Refining a minibinder against a DUF721 protein

A tyrosine on a loop of our target, a DUF721 domain-containing protein from Bacteroidota, lies cradled by the second helix of an 89-residue minibinder. The structures we discuss are computed, and every effect on binding likewise comes from calculation rather than experiment.

Target sequence: MEGISIGDAIKEFLSQYKHSDRILEAQLVGVWNQIIDPHINSFTQSVTFKKGKLFVSLSSSVSRNELMMNKRKIIASINEYFGYEVISDIVLR

Starting binder: SRDEEELAAFVYKVAEKYKDSVNELKKFMVQFVAFAVSRRASTEEEKERELEMMARVMLEVFKNFFSEEQAEEIVRKIIKTVKRLLALQ

Here is the predicted structure of the unmutated complex.
């Protein structure tokens, strides 16, 4: 076993936990890429996370409108992927 | 083992803190388990062994705060999400 001890993992985790938004953001980018239709996702310019909200910029107004019409379903899909409520809203830009 | 004892003590403190909000408990534990497995295991076999150990410890601890059925469901959801997040890496 080449890994660190459980005690050290706890210490390291707690030291970085104050940056939980950054950790969740990286995970949410991966989840977004996993669950969004690849055709629509080809227009995604950025995905950021702050204070329980996901901020998504798209290069296509048609794609943005389609996501807006399905916002509640997408929020539910993301939270179901995590098994708990991670986001409360998606802000489309 | 010493690692398991330290983990159990930590998980107990976390469960005590979040016993009134399973959503927050799941959120915290998912983040911790994903981090700890990534730092402690490199191969898929090592990751599975770590996940099995952590699931066993969480279940043992959560039975002090929840019914056995609820504890099993909470642990199942945590492990499922962690496996999904690890696969994205």
């Amino acid at each position: 076993m080449e890994g660190i001890s459980i005690g050290d993992a706890i210490k390291e985790f707690l030291s970085q936990y104050k940056h939980s938004d950054r950790i969740l953001e990286a995970q949410l980018v991966g989840v977004w890429n996993q669950i969004i239709d690849p055709h629509i996702n080809s227009f995604t310019q950025s995905v950021t996370f702050k204070k329980g909200k996901l901020f998504v910029s798209l290069s296509s107004s048609v794609s943005r409108n389609e996501l807006m019409m399905n916002k509640r379903k997408i929020i539910a899909s993301i939270n179901e992927y995590f098994g708990y409520e991670v986001i409360s809203d998606i802000v489309l830009r | 083992s010493r690692d398991e004892e330290e983990l159990a003590a930590f998980v107990y403190k976390v469960a005590e803190k979040y016993k009134d909000s399973v959503n927050e408990l799941k959120k915290f534990m998912v983040q911790f388990v994903a981090f700890a497995v990534s730092r402690r295991a490199s191969t898929e076999e090592e990751k599975e062994r770590e996940l099995e150990m952590m699931a066993r410890v969480m279940l043992e601890v959560f039975k002090n705060f929840f019914s056995e059925e609820q504890a099993e469901e909470i642990v199942r959801k945590i492990i499922k999400t962690v496996k999904r997040l690890l696969a994205l890496q």

That tyrosine is target Tyr84. Each variant makes replacements in the incumbent, the best binder so far.

Problem. Binder Asp3 lies against target Ile6 and hydrogen-bonds to its backbone, Val30 rests on target Tyr84, and Ala34 has no steady partner. Is p.Asp3Glu/p.Val30Ile/p.Ala34Lys likely to gain or lose affinity?

Solution. It is predicted to gain affinity, and becomes the incumbent. Glu3 and Ile30 keep the old contacts, Lys34 grazes target Gln27, and binder Arg39 adds a bond between its backbone and that of target Ile4. Longer side chains may fit more snugly, but no single replacement can claim the credit.

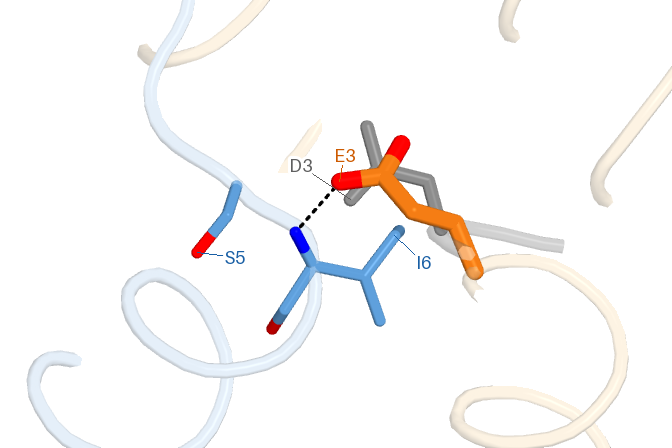
The p.Asp3Glu replacement, old side chain gray and new orange, with target Ser5 and Ile6 in blue. Here and below, any dashes link polar atoms that lie close in one sampled model; the text follows the consensus of the predictions, so the two can differ.

Problem. Binder Lys34 grazes target Gln27, Phe35 covers target Ala9, Glu12 and Phe13, and Leu88 meets target Gly30, Val31 and Gln34. Do we keep or toss p.Lys34Tyr/p.Phe35His/p.Leu88Ala?

Solution. Toss; predicted binding worsens greatly. Tyr34 still grazes target Gln27, and His35 hydrogen-bonds to target Glu12 and Gln16 while retaining Phe13, but Ala88 scarcely reaches target Gln34. Losing leucine's nonpolar bulk is a plausible cause, though it is not isolated.

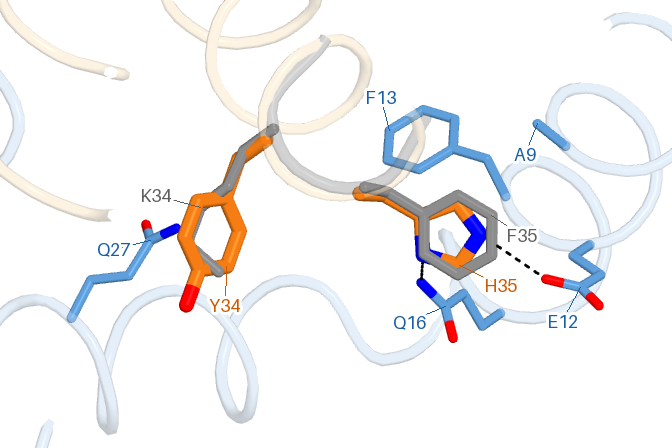
The p.Phe35His/p.Lys34Tyr replacements with target Ala9, Glu12, Phe13, Gln16 and Gln27.

Problem. Binder Glu3 holds target Ile6, while Glu44, in the binder's third helix, has no steady partner. Would you call p.Glu3Asp/p.Glu44Pro a gain or a loss?

Solution. A predicted loss. Asp3 makes the same contacts and Pro44 makes none, while binder Glu6 trades its packing against target Ile6 for a bond to the backbone of target Gly7. Proline may disturb its helix, or the shorter acid may fit less well.

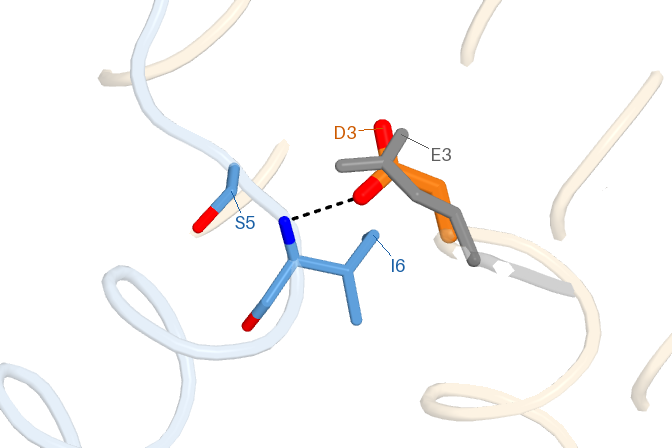
The p.Glu3Asp replacement beside target Ser5 and Ile6.

Problem. Binder Lys26 lies along target Tyr84 and bonds to the backbone of target Gly83; binder Leu88 meets target Gly30, Val31 and Gln34. Is affinity likely to rise or fall with p.Lys26Ala/p.Leu88Thr?

Solution. It is expected to fall sharply. Ala26 only brushes target Tyr84, Thr88 retains just target Gln34, and binder Gln31 and Leu85 both release target Gln27. The shorter side chains probably cannot span these gaps.

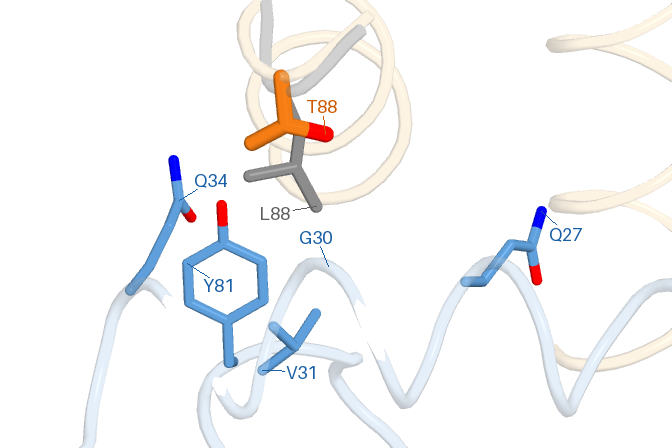
The p.Leu88Thr replacement with target Gln27, Gly30, Val31, Gln34 and Tyr81.

Problem. Lys80, in the binder's fourth helix, forms a salt bridge with target Glu80. For binding, is p.Lys80Arg one to keep or toss?

Solution. Keep; modelled binding improves, giving a new incumbent. Arg80 preserves the salt bridge and also hydrogen-bonds to the backbone of target Glu80. Arginine's broad guanidinium group offers more donors than lysine's amine, which likely lets it do both jobs.

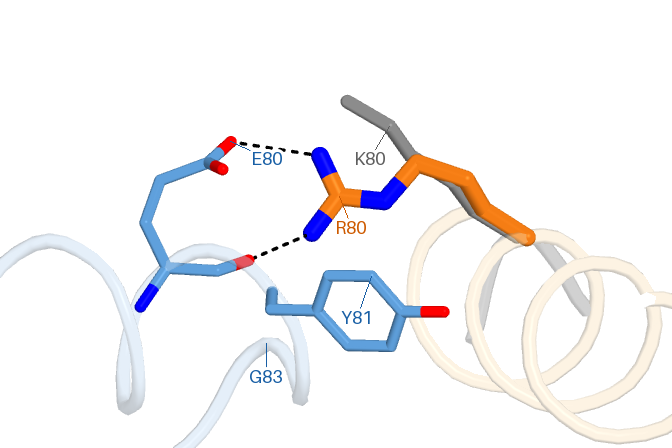
The p.Lys80Arg replacement with target Glu80, Tyr81 and Gly83.

Problem. Binder Thr43 sits in a loop without lasting target contact. In your view, is p.Thr43Ser a gain or a loss?

Solution. Seemingly neither; the prediction is a wash, and the incumbent stays. Ser43 also finds no partner, so the missing methyl group probably matters little.

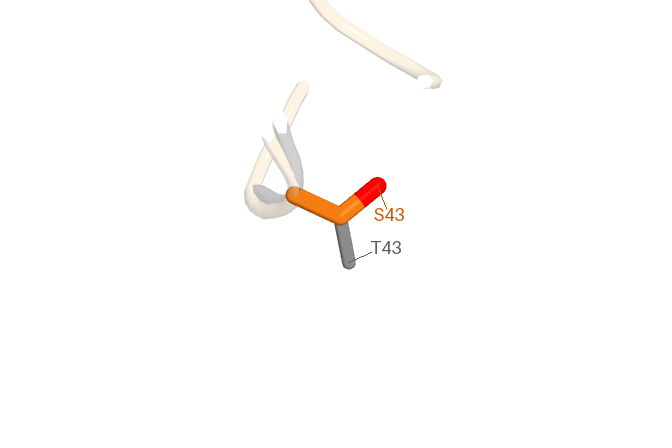
The p.Thr43Ser replacement, with no target residue near enough to draw.

Problem. Binder Glu6 touches target Ile6, and binder Thr81 nestles against target Phe82 while bonding to its backbone. Should p.Glu6Thr/p.Thr81Phe gain or lose affinity?

Solution. It is predicted to lose a great deal. Thr6 still touches target Ile6, and Phe81 spreads over target Tyr81, Phe82 and Gly83, but the hydrogen bond is gone. Binder Arg84, Leu85 and Leu88 also lose contacts, suggesting that the bulky ring crowds the fourth helix.

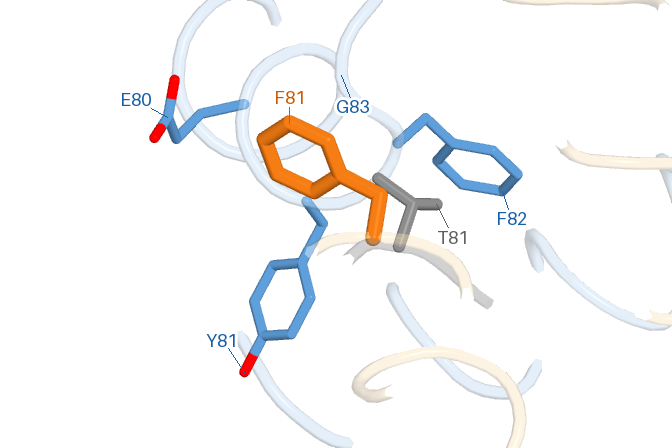
The p.Thr81Phe replacement with target Glu80, Tyr81, Phe82 and Gly83.

Problem. Binder Arg39 and Arg40 both bond to the backbone of target Ile4; the former also pairs with target Glu12, and the latter leans on target Ile6. Keep or toss p.Arg39Glu/p.Arg40Met?

Solution. Toss; computed binding worsens. The binder shifts, bringing Glu39 against target Ile23 and Met40 against target His19 and Ile23. Removing the backbone bonds and presenting an acid to target Glu12 probably dislodges this end of the interface.

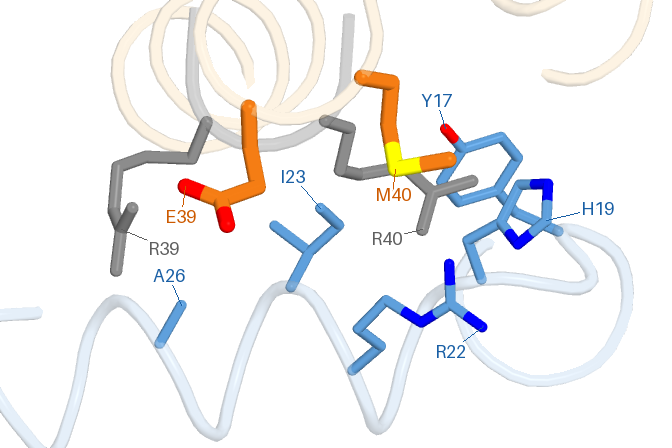
The p.Arg39Glu/p.Arg40Met replacements, with the old binder laid onto the new pose, near target Tyr17, His19, Arg22 and Ile23.

Problem. Binder Lys34 grazes target Gln27. Binder Arg84 forms a salt bridge with target Glu80, lies on target Tyr81 and bonds to both backbones. Would you judge p.Lys34Leu/p.Arg84Leu a gain or a loss?

Solution. Apparently neither; predicted affinity holds, as does the incumbent. Leu34 grazes the same partner, and Leu84 keeps only the packing against target Tyr81. Binder Arg80 and Leu88 now engage that tyrosine too, perhaps compensating.

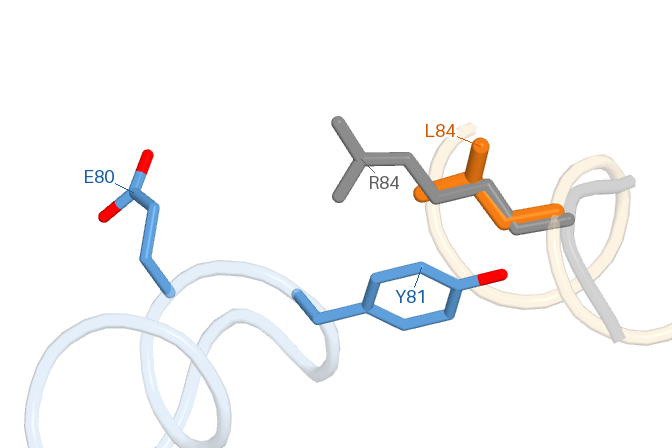
The p.Arg84Leu replacement beside target Glu80 and Tyr81.

Problem. Glu73, in the binder's fourth helix, has no steady target partner. Is p.Glu73Arg likely to raise or lower affinity?

Solution. It is expected to lower affinity. Arg73 finds no partner either, and binder Leu88 gains contact with target Tyr81. These contacts do not explain the loss.

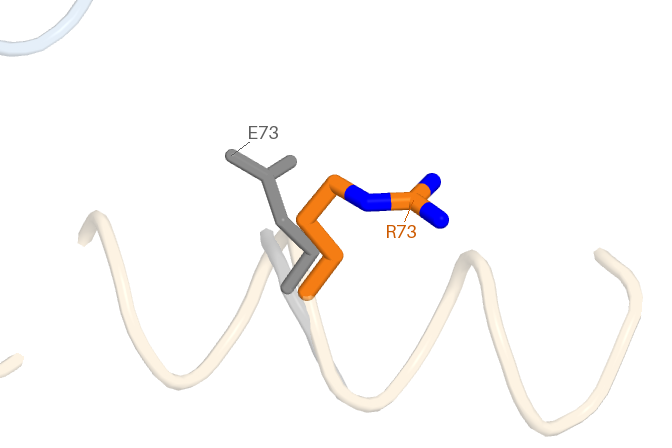
The p.Glu73Arg replacement, with no target residue close enough to show.

Problem. Binder Gln31 rests on target Phe13 and hydrogen-bonds to target Gln27, while binder Arg40 holds target Ile4 and Ile6. Shall we keep or toss p.Gln31Tyr/p.Arg40Ser?

Solution. Toss; modelled binding is far worse. Tyr31 reaches target Phe13, Tyr17, Ser20 and Leu24, while Ser40 merely skims target Gly3 and Ile4. Both positions give up hydrogen bonding, which the wider packing apparently cannot repay.

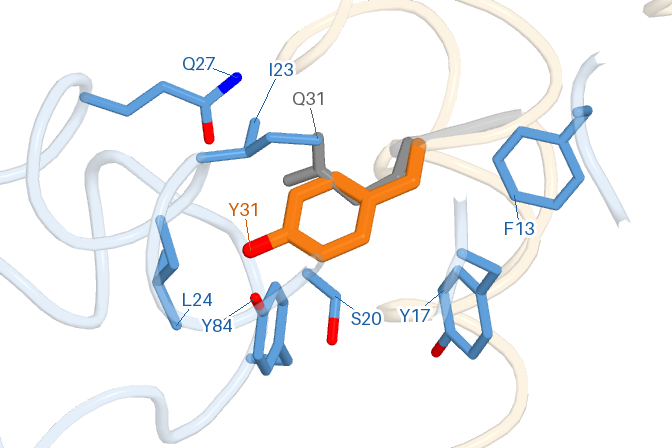
The p.Gln31Tyr replacement among target Phe13, Tyr17, Ser20, Leu24 and Gln27.

Problem. Binder Lys26 grips target Gly83 and Tyr84, and binder Phe35 covers target Ala9, Glu12, Phe13 and Gln16. Can you tell me whether p.Lys26Arg/p.Phe35Trp is a gain or a loss?

Solution. A large predicted loss. Trp35 bonds to the backbone of target Ala9 and keeps the other partners, but Arg26 leaves target Tyr84 and hardly reaches target Gly83. The loosened hold on that loop may be responsible, though tryptophan's bulk could contribute.

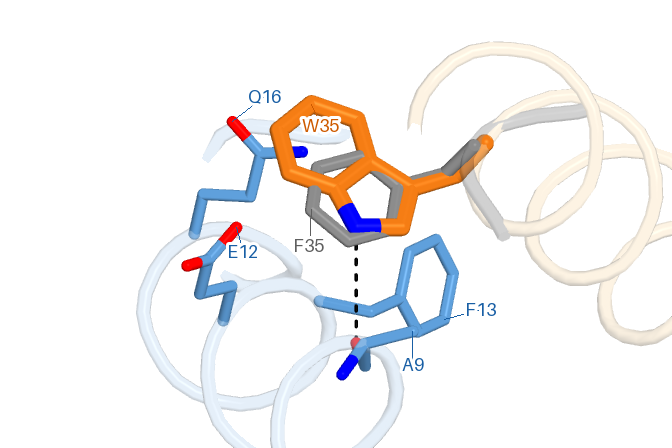
The p.Phe35Trp replacement with target Ala9, Glu12, Phe13 and Gln16.

Problem. Binder Lys26 engages target Gly83 and Tyr84, binder Gln31 meets target Phe13 and Gln27, and binder Leu88 sits on target Gly30. Is p.Lys26Ile/p.Gln31Leu/p.Leu88Ala likely to gain or lose affinity?

Solution. It is computed to lose heavily. Ile26 lies on target Tyr84 and Leu31 on target Phe13, Tyr17 and Leu24, while Ala88 just brushes target Gln34 and Tyr81. The hydrogen bonds to target Gly83 and Gln27 vanish, and this may compound the loss of bulk at binder position 88.

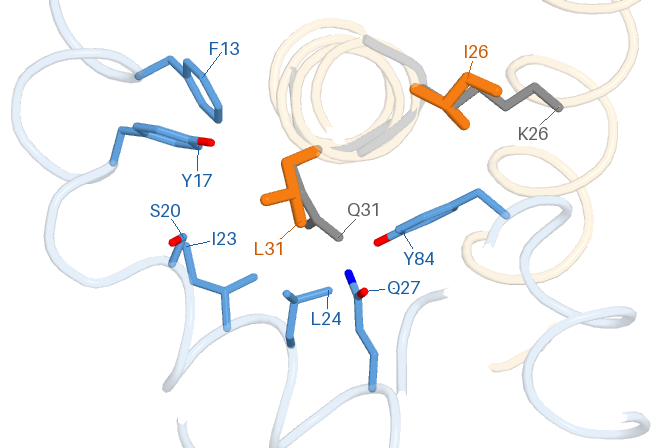
The p.Gln31Leu/p.Lys26Ile replacements with target Phe13, Tyr17, Leu24, Gln27 and Tyr84.

Problem. Binder Asn23 touches target Tyr84 and bonds to the backbone of target Glu85. Binder Phe32 covers target Ile10 and Phe13, and binder Arg84 holds target Glu80 and Tyr81. Keep or toss p.Asn23Gln/p.Phe32Ile/p.Arg84His?

Solution. Toss; predicted binding drops steeply. Ile32 keeps its partners, and His84 bonds to target Tyr81 but abandons target Glu80. Gln23 loses target Glu85, and binder Lys26 slips off target Tyr84. Since the earlier Leu84 variant holds its ground, disruption along this loop is a likelier cause than losing arginine alone.

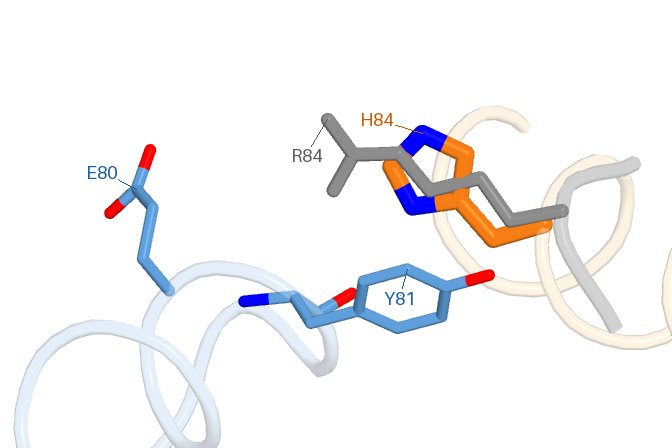
The p.Arg84His replacement beside target Glu80 and Tyr81.

Problem. Binder Phe35 covers target Ala9, Glu12, Phe13 and Gln16, and binder Ala36 lightly touches target Ala9. Is p.Phe35His/p.Ala36Val a gain or a loss, in your view?

Solution. A predicted gain, and our new incumbent. His35 stays against target Ala9 and Phe13 while hydrogen-bonding to target Glu12 and Gln16; Val36 skims target Ile6 and Ala9. A polar ring plausibly suits this partly polar patch, although valine may contribute. The earlier loss with His35 therefore probably reflects its companion replacements.

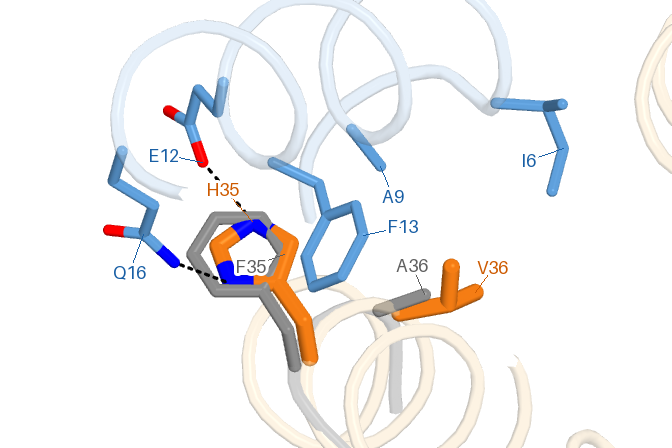
The p.Phe35His/p.Ala36Val replacements with target Ile6, Ala9, Glu12, Phe13 and Gln16.

Problem. Binder Val36 skims target Ile6 and Ala9, while binder Arg39 holds target Ile4 and pairs with target Glu12. Would you expect p.Val36Leu/p.Arg39Val to gain or lose affinity?

Solution. It is predicted to lose severely. The binder cannot be placed reliably, so its new contacts are unknown. A missing salt bridge or crowding by leucine can only be conjectured.

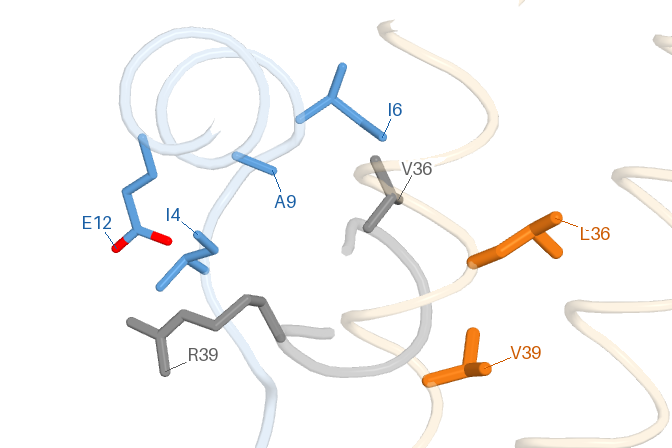
The p.Arg39Val/p.Val36Leu replacements, laid onto the earlier design's pose, with target Ile4, Ile6, Ala9 and Glu12.

The best design overall carries p.Asp3Glu/p.Val30Ile/p.Ala34Lys/p.Phe35His/p.Ala36Val/p.Lys80Arg. Its predicted binding is far better than that of the starting binder, and its interface is modelled with confidence.

Final binder: SREEEELAAFVYKVAEKYKDSVNELKKFMIQFVKHVVSRRASTEEEKERELEMMARVMLEVFKNFFSEEQAEEIVRKIIRTVKRLLALQ

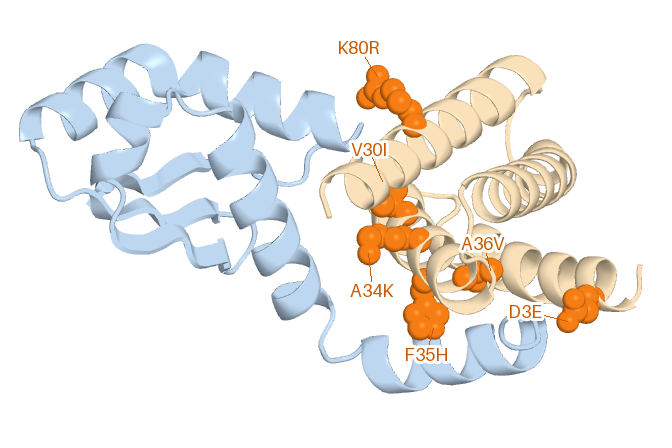
The whole final complex, target pale blue and binder pale orange, with side chains that differ from the start as orange spheres.

What, then, does this target want? Over target Ile10, Phe13, Leu14 and Tyr17, the favored design lays nonpolar rings from binder Phe10, Phe28 and Phe32, though none is tested alone. Beside them, the predictions favor side chains that both pack and hydrogen-bond: binder Gln31 toward target Gln27, and binder His35, accompanied by Val36, toward target Glu12 and Gln16. Near the target's amino terminus, they favor binder Glu3 at target Ile6, and the long, positive Arg39 and Arg40 along target Ile4, with Arg39 also reaching target Glu12.

Around target Tyr84, the predictions favor binder Asn23 and Lys26 bonding to the loop backbone, with Ile30 against the ring. On the binder's fourth helix, they favor Arg80 facing target Glu80, the only improvement traced to a single replacement, along with small, polar Thr81 and bulky, nonpolar Leu88; position 84 appears more forgiving. They disfavor variants that shorten binder residues 26, 39, 40 or 88, trade the hydrogen bonds at 31 or 81 for extra packing, or put arginine at 73. Because most replacements arrive in company, most of these preferences remain inferences.